# Mutations in a minibinder against a mycobacterial DUF732 domain-containing protein

The surface covered by the binder was a mostly helical face of the DUF732 domain-containing protein from Mycobacterium sp. 1245111.1, together with the end of the target chain. The binder, a 78-residue minibinder, lay against it with its first two helices and the loop between them. All structures and binding effects described here were computed, and experiments would be needed to confirm them.

Target sequence, which may be one domain of the protein: MGATLTAIALQGLLWFSTPTAHADPIDDRFLAALQSRQITYKSAEAAIAAAHQVCTELGEGRTKADVAQEVIDRSGLDPYHAGYFVGASVGAYCPQFSD

Starting binder sequence: SEDEEILDAVEFIQKYFNPKELIKFIIIILKAKKKKKKKKKLKKLARKLEKKVRKNTKKGKSIRRLLRRALRAVLRAA

In silico complex, binder last:
């Protein structure tokens, strides 16, 4: 009984106090870019995590073309959608890798 | 259409891919689309496109319109 009320209050406080997970402008712009090309994903969190993985792999010295091939292999996206995904990920989360 | 989606995607990614990587990835796209077509013609067109990209990049010119027009012609040949 008391634990249930405490959990509801904590969720309400997190929602009010920390909207970052639901209202991050960078995440919103990234997801909108994917949606504009009808790129499907399992969830917003999965798409964002994959975008950060792109940045991690580029930081390891991989080329954008090789990373895009990995996106194709992992997601089954058409190659042009995978290339778009990599570009959108760089633009949103790691613009220092823009060429 | 799929061709227009490809053209839009390439136009977008050229902001982030250098010319060498852009051409490499365009070849990946074309190979996936043209598995049933003669790769010899594709290779010739890709080399012609690579030459134009290198020349215009060296001059500091935007390749956006050139790339879109050339790639559309390659896709129509498929």
């Amino acid at each position: 009984m008391g634990a249930t009320l405490t959990a509801i209050a904590l969720q309400g406080l997190l929602w009010f106090s920390t909207p970052t997970a639901h209202a991050d402008p960078i995440d919103d712009r990234f997801l909108a870019a994917l949606q504009s090309r009808q790129i499907t994903y399992k969830s917003a969190e999965a798409a964002i995590a994959a975008a950060h993985q792109v940045c991690t792999e580029l930081g390891e010295g991989r080329t954008k073309a090789d990373v895009a091939q990995e996106v194709i292999d992992r997601s089954g996206l058409d190659p042009y959608h995978a290339g778009y995904f990599v570009g959108a990920s760089v633009g949103a989360y790691c613009p220092q890798f823009s060429d | 259409s799929e061709d227009e989606e490809i053209l839009d995607a390439v136009e977008f990614i050229q902001k982030y891919f250098n010319p060498k990587e852009l051409i490499k990835f365009i070849i990946i796209i074309l190979k996936a689309k043209k598995k049933k077509k003669k790769k010899k013609k594709l290779k010739k067109l890709a080399r012609k496109l690579e030459k134009k990209v290198r020349k215009n990049t060296k001059k500091g010119k935007s390749i956006r319109r050139l790339l879109r027009r050339a790639l559309r012609a390659v896709l129509r040949a498929a």

Each trial made one mutation in the binder and was compared with the current lead, the best design up to that point, beginning with the starting sequence.

Trial 1. Leucine was put in place of Phe17, a loop residue that rested against target Lys64 and Val86. The predicted consequence was much worse binding, and the mutation was dropped. No reliable complex emerged. Leucine is also hydrophobic, so the site probably depended on the size and flat shape of the ring.

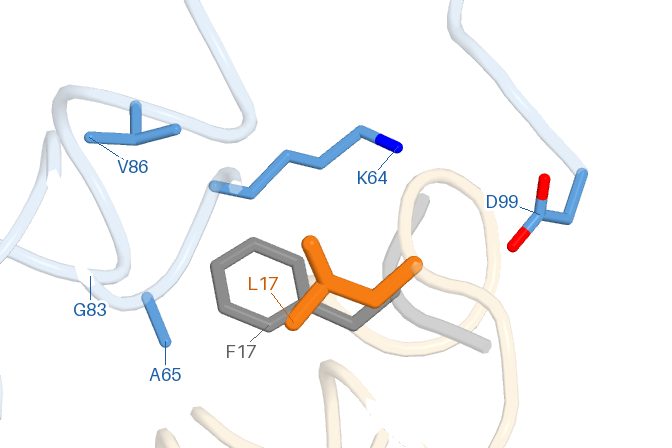
Leucine in place of Phe17 near target Lys64, Val86 and Asp99, with the old side chain gray, the new one orange and target residues blue. Throughout, dashed lines are the polar contacts of just the one model drawn; the text counts only contacts that most of the models share.

Trial 2. Arginine went in place of Tyr16 in the first helix. The tyrosine lay across target Gly87, Val90, Gly91 and Ser98, and made backbone hydrogen bonds with Lys64 and Asp99. Predicted affinity fell sharply relative to the current lead, and the variant could not be placed with confidence. Glycines leave a flat patch on a helix, which likely suited a ring better than a flexible, charged chain.

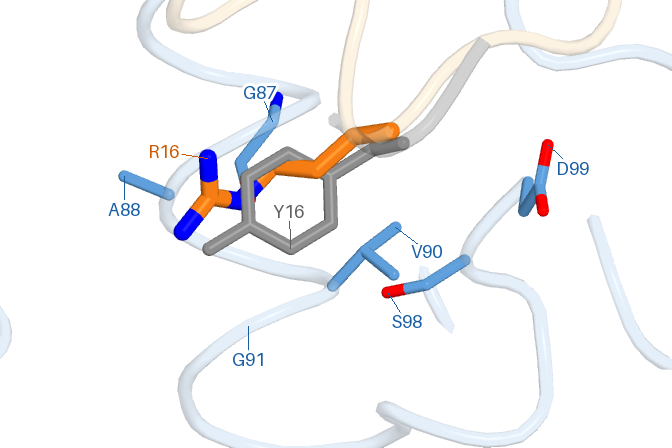
Arginine in place of Tyr16, with target Gly87, Val90, Gly91, Ser98 and Asp99.

Trial 3. Tryptophan was tried in place of Ala9, whose methyl group sat against target Tyr80 from the first helix. This made for a far worse binder in the prediction, with no dependable binding arrangement. The helix presumably passed too close to the target to take a large ring comfortably.

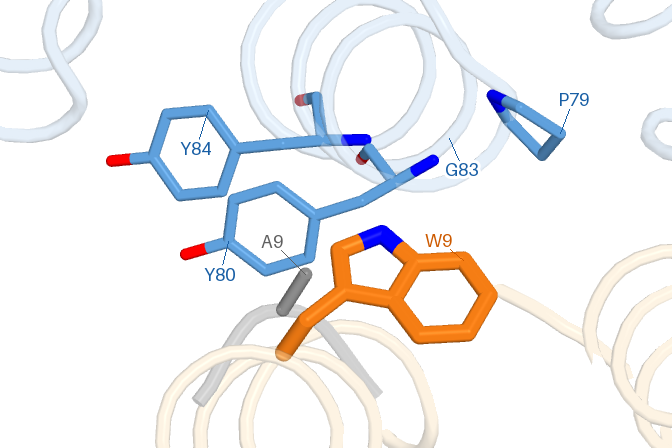
Tryptophan in place of Ala9, with target Pro79, Tyr80, Gly83 and Tyr84.

Trial 4. Tyrosine was put in place of the same Ala9, beside target Tyr80. The computed effect was a large loss of binding, so alanine stayed. The position of the binder was again uncertain, consistent with limited room for an aromatic side chain.

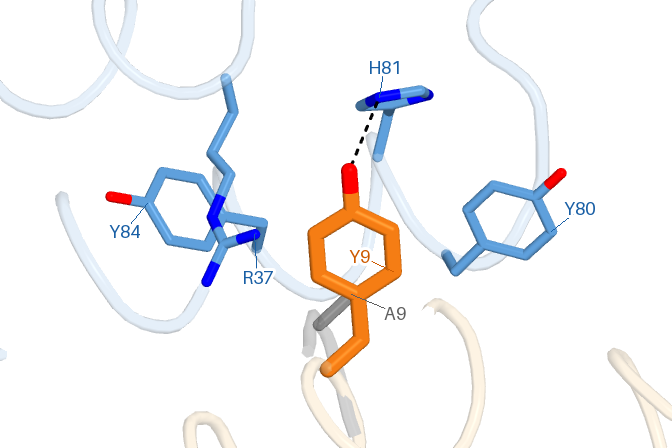
Tyrosine in place of Ala9, with target Arg37, Tyr80, His81 and Tyr84.

Trial 5. Lysine went in place of Asn18, a loop residue that touched target Asp99 and hydrogen-bonded to it through its backbone. Expected affinity decreased greatly, and no trustworthy complex was found. A positive charge near an aspartate might seem attractive, but asparagine often shapes the turn into a helix, and that role may have mattered more.

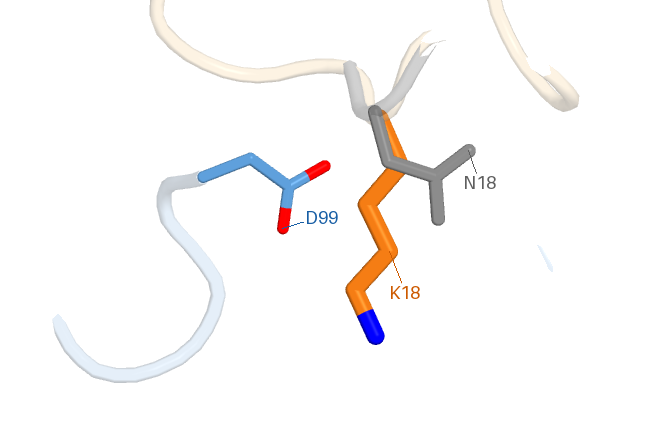
Lysine in place of Asn18, with target Asp99.

Trial 6. Phenylalanine was tried in place of Glu5, which leaned on target Tyr80 from early in the first helix. The mutation gave a much weaker predicted binder and was discarded. No settled binding position resulted. A polar side chain may have suited this edge of the interface better than a bulky hydrophobic ring.

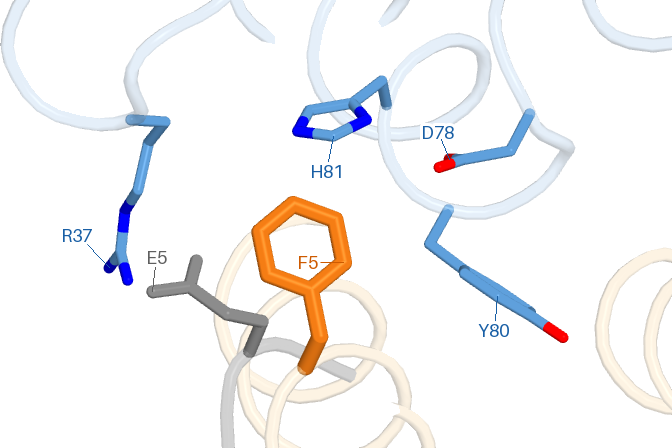
Phenylalanine in place of Glu5, with target Arg37, Asp78, Tyr80 and His81.

Trial 7. Aspartate was put in place of Ile29, which met target Pro79 and Tyr80 from the second helix. Binding was predicted to worsen greatly, and the complex became unreliable. The likely cost was the loss of isoleucine's close fit against the two rings, compounded by a charge on a largely nonpolar surface.

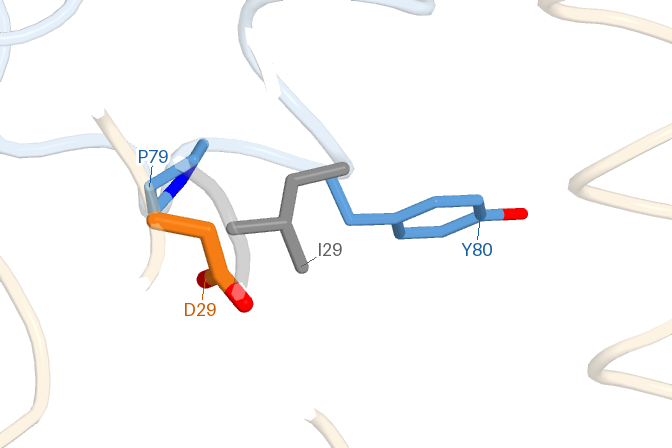
Aspartate in place of Ile29, with target Pro79 and Tyr80.

Trial 8. Leucine went in place of Ile28, another second-helix residue resting on target Pro79. Computed affinity decreased, and isoleucine was retained. The leucine only grazed target Ala65, Gln69 and Pro79. Elsewhere, binder Lys24 lost its salt bridge with target Asp66, although binder Glu21 also escaped an unfavorable approach to target Asp99. Moving the side-chain branch outward by one carbon apparently loosened the fit of this helix.

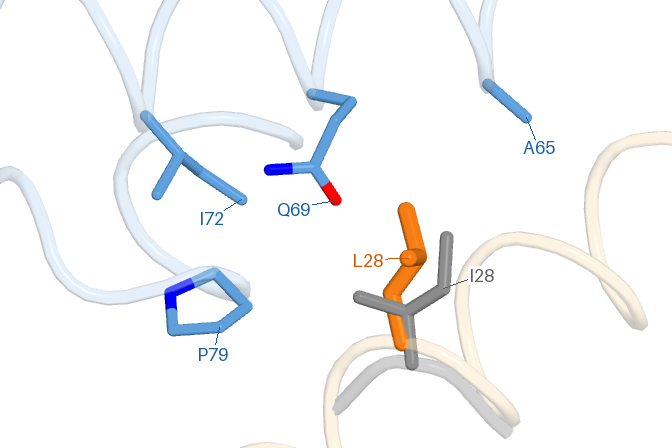
Leucine in place of Ile28, with target Ala65, Gln69, Ile72 and Pro79.

Trial 9. Isoleucine was tried in place of Glu21, near the start of the second helix. The glutamate touched target Thr63, hydrogen-bonded to the backbone of Lys64 and Ala65, and lay near the like-charged Asp99. The result was a far worse binder by prediction, with no convincing placement on the target. Isoleucine cannot make side-chain hydrogen bonds, and their loss probably outweighed any relief from repulsion.

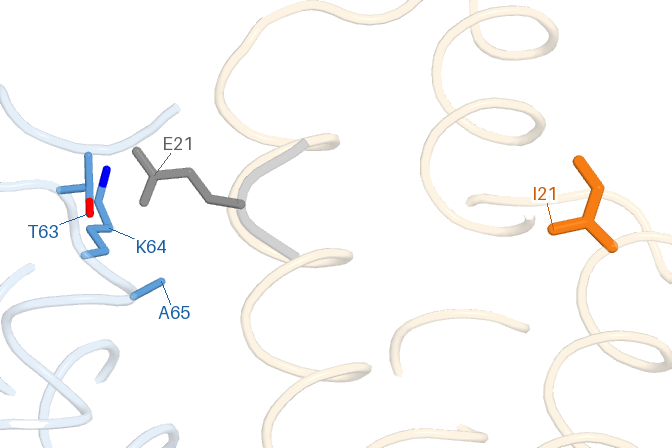
Isoleucine in place of Glu21, with the variant laid onto the earlier design's pose near target Thr63, Lys64 and Ala65.

Trial 10. Leucine was put in place of Gln14, a first-helix residue with no stable contact with the target. Predicted binding improved, and this variant became the current lead. The leucine made no lasting target contact either, but binder Glu21 gained a salt bridge with target Lys64. The effect was presumably indirect, perhaps through a steadier first helix or better packing within the binder.

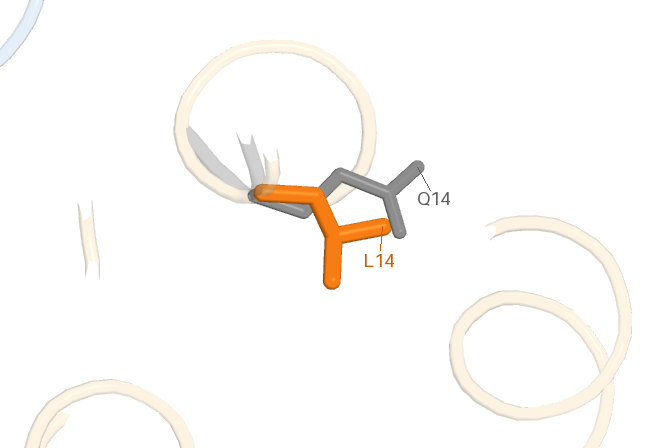
Leucine in place of Gln14, with no target residue close enough to be drawn.

Trial 11. Serine went in place of Asn18, which in the current lead rested against target Asp99. Modelled affinity dropped steeply, and the mutation was set aside. The shorter serine scarcely reached Asp99. Since lysine had also fared badly, the loop seemed to favor the particular length and geometry of asparagine.

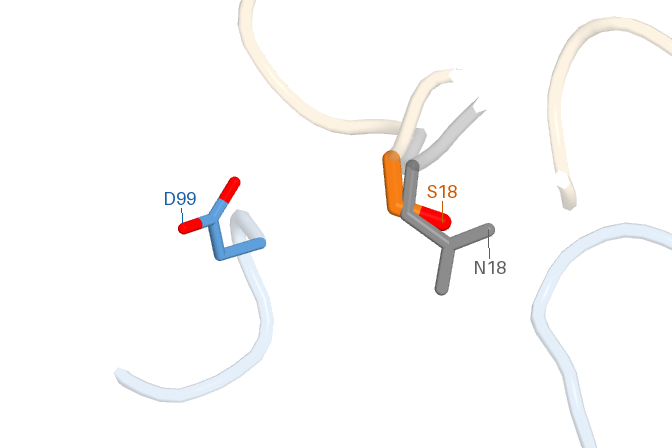
Serine in place of Asn18, with target Asp99.

Trial 12. Methionine was tried in place of Ile29, which now contacted only Tyr80 on the target. This made for a much poorer predicted binder and was not kept. Methionine reached both Pro79 and Tyr80, so the contacts alone did not explain the loss. Together with the aspartate result, it suggested a preference for isoleucine's compact, branched shape beyond simple hydrophobicity.

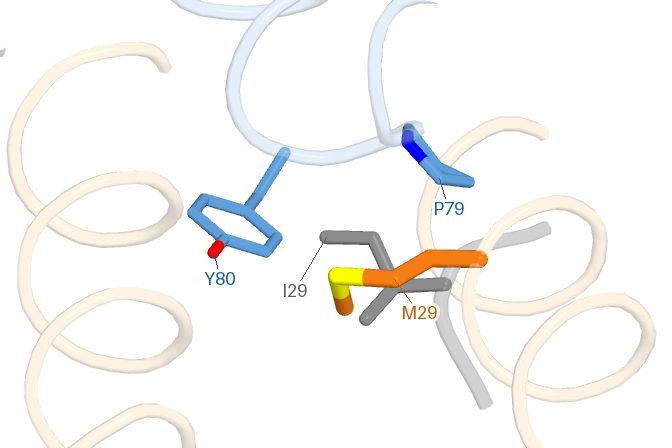
Methionine in place of Ile29, with target Pro79 and Tyr80.

Trial 13. Tyrosine was again put in place of Ala9, next to target Tyr80, this time with Leu14 present. The predicted consequence was worse binding, and alanine remained. The tyrosine lay against target Arg37, Tyr80, His81 and Tyr84, and hydrogen-bonded to His81 and the Arg37 backbone. However, binder Glu2 lost its contact with Tyr80, and binder Glu5 lost the hydrogen bond it had been making to that residue. The ring seemed to gain its contacts by displacing the start of the helix.

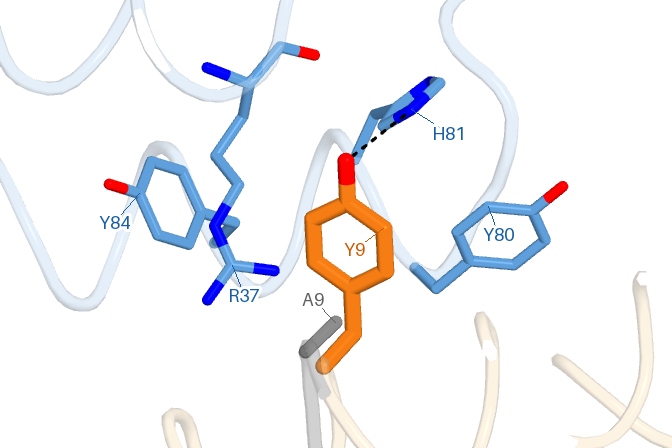
Tyrosine in place of Ala9, shown with target Arg37, Tyr80, His81 and Tyr84.

Trial 14. Glutamine went in place of Phe17, the loop residue against target Lys64 and Val86. Predicted affinity fell far below that of the current lead, and no credible complex formed in the model. A polar amide probably could not replace the ring's contact with the valine and the hydrocarbon part of the lysine.

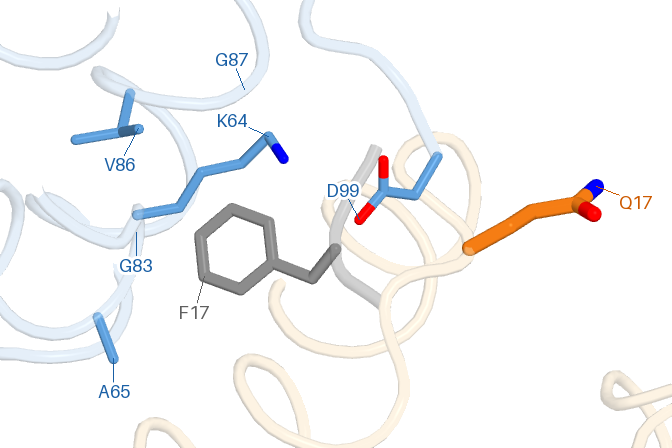
Glutamine in place of Phe17, with the variant laid onto the earlier design's pose near target Lys64, Gly83 and Val86.

Trial 15. Glutamate was tried in place of Phe12, which covered target Tyr84, Gly87 and Ala88 from the first helix. The mutation produced a far worse computed binder, whose position on the target was unresolved. It likely removed a broad hydrophobic contact while putting a charge over a patch with little to compensate it.

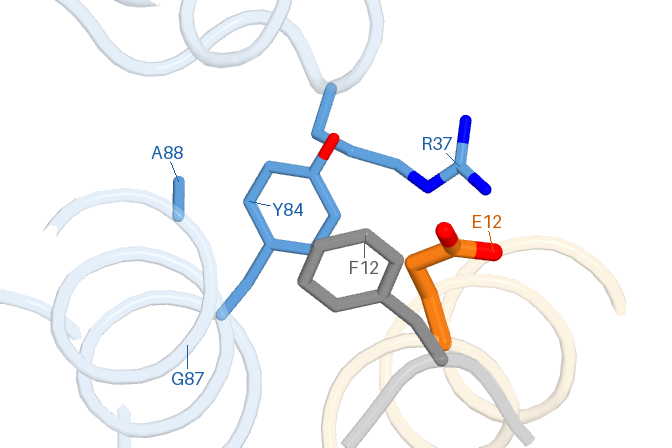
Glutamate in place of Phe12, with target Arg37, Tyr84, Gly87 and Ala88.

Trial 16. Glutamate was put in place of Phe17, beside target Lys64 and Val86. Binding was expected to be much worse, so phenylalanine stayed. No reliable complex was obtained, despite the possibility of pairing with the lysine. Aliphatic, polar and acidic replacements had all lost heavily, pointing to the aromatic ring itself.

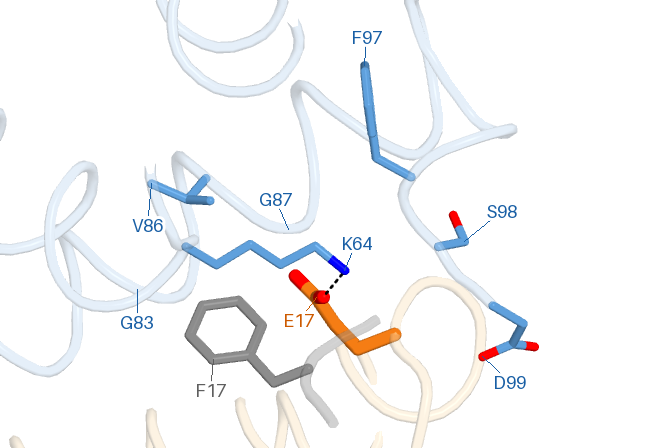
Glutamate in place of Phe17, with target Lys64, Val86, Phe97 and Asp99.

Trial 17. Glutamine went in place of Phe25, which sat against target Ala68, Pro79 and Gly83 from the second helix. Computed affinity decreased sharply, and the binding arrangement became uncertain. These small target residues presumably formed a nonpolar hollow that a ring filled better than a slender amide.

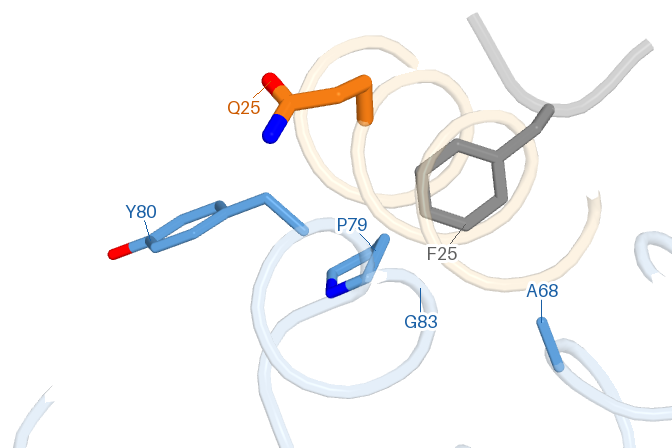
Glutamine in place of Phe25, with the variant laid onto the earlier design's pose near target Ala68, Pro79 and Gly83.

Trial 18. Glutamine was tried in place of Lys33, a second-helix residue that had no persistent contact with the target. This made for a far better predicted binder, which became the current lead and retained Leu14. The glutamine also stayed clear of the target, while binder Lys59, in a later loop, gained a salt bridge with target Asp99. Removing a charge from a lysine-rich stretch may have eased repulsion within the binder, though the contacts did not establish the cause.

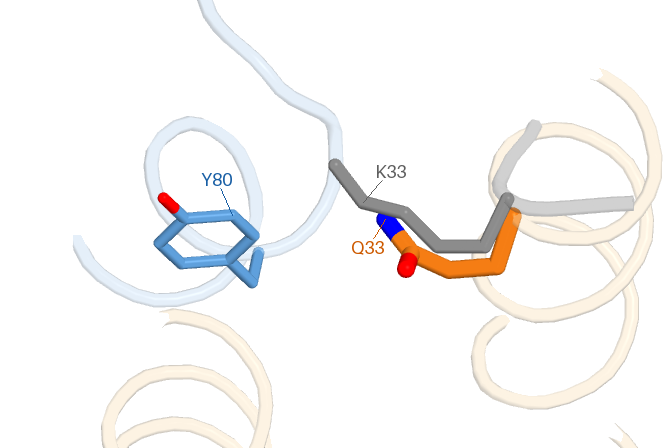
Glutamine in place of Lys33, with target Tyr80.

Trial 19. Valine was put in place of Glu50, in the third helix, where it made no regular contact with the target. The predicted consequence was a large loss of binding, and glutamate was kept. Valine made no such contact either, so the interface offered no explanation. Valine is a poorer helix former, and the glutamate may have helped balance nearby binder lysines.

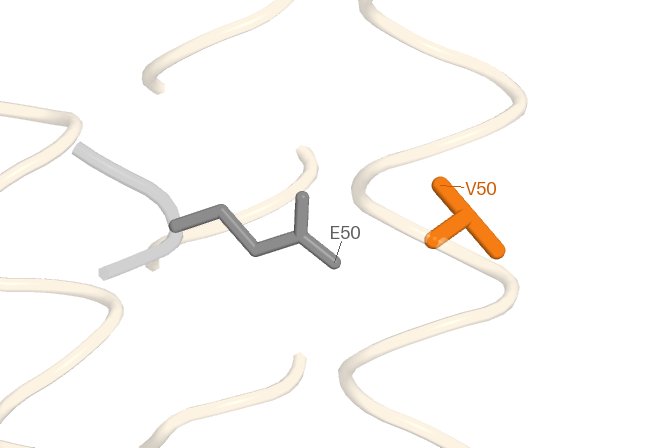
Valine in place of Glu50, with the old binder laid onto the new pose and no target residue close enough to be drawn.

The best design overall came from trial 18, with leucine in place of Gln14 and glutamine in place of Lys33. It was predicted to bind far better than the starting design, with a confidently modelled interface.

Final binder sequence: SEDEEILDAVEFILKYFNPKELIKFIIIILKAQKKKKKKKKLKKLARKLEKKVRKNTKKGKSIRRLLRRALRAVLRAA

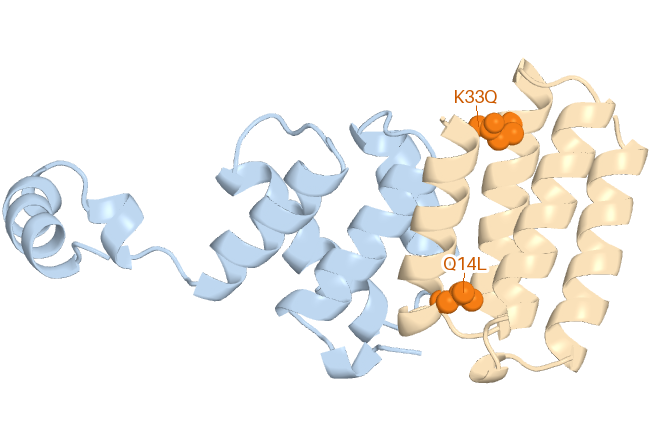
The whole final complex, with the target pale blue, the binder pale orange and the side chains that differ from the start as orange spheres.

The predictions favored a binder that laid aromatic rings on this target's shallow, largely nonpolar surface: Phe12 over Tyr84, Gly87 and Ala88; Tyr16 over Gly87, Val90 and Gly91; Phe17 against Lys64 and Val86; and Phe25 against Ala68, Pro79 and Gly83. Around target Pro79 and Tyr80, they favored a small residue at binder position 9 and isoleucine at 28 and 29. At the rim, they favored Asn18 in the loop and polar partners for the target, with binder Glu5 hydrogen-bonding to Tyr80 and Glu21 pairing with Lys64. Salt bridges from binder Lys24 to target Asp66 and from binder Lys59 to target Asp99 accompanied these, though neither lysine was mutated.

The changes to avoid, by these predictions, were replacing the rings with nonaromatic side chains, adding bulk beside target Tyr80 and making the rim glutamates hydrophobic. Positions away from the interface also deserved care, since both predicted gains, and the large loss at Glu50, came from residues with no steady target contact.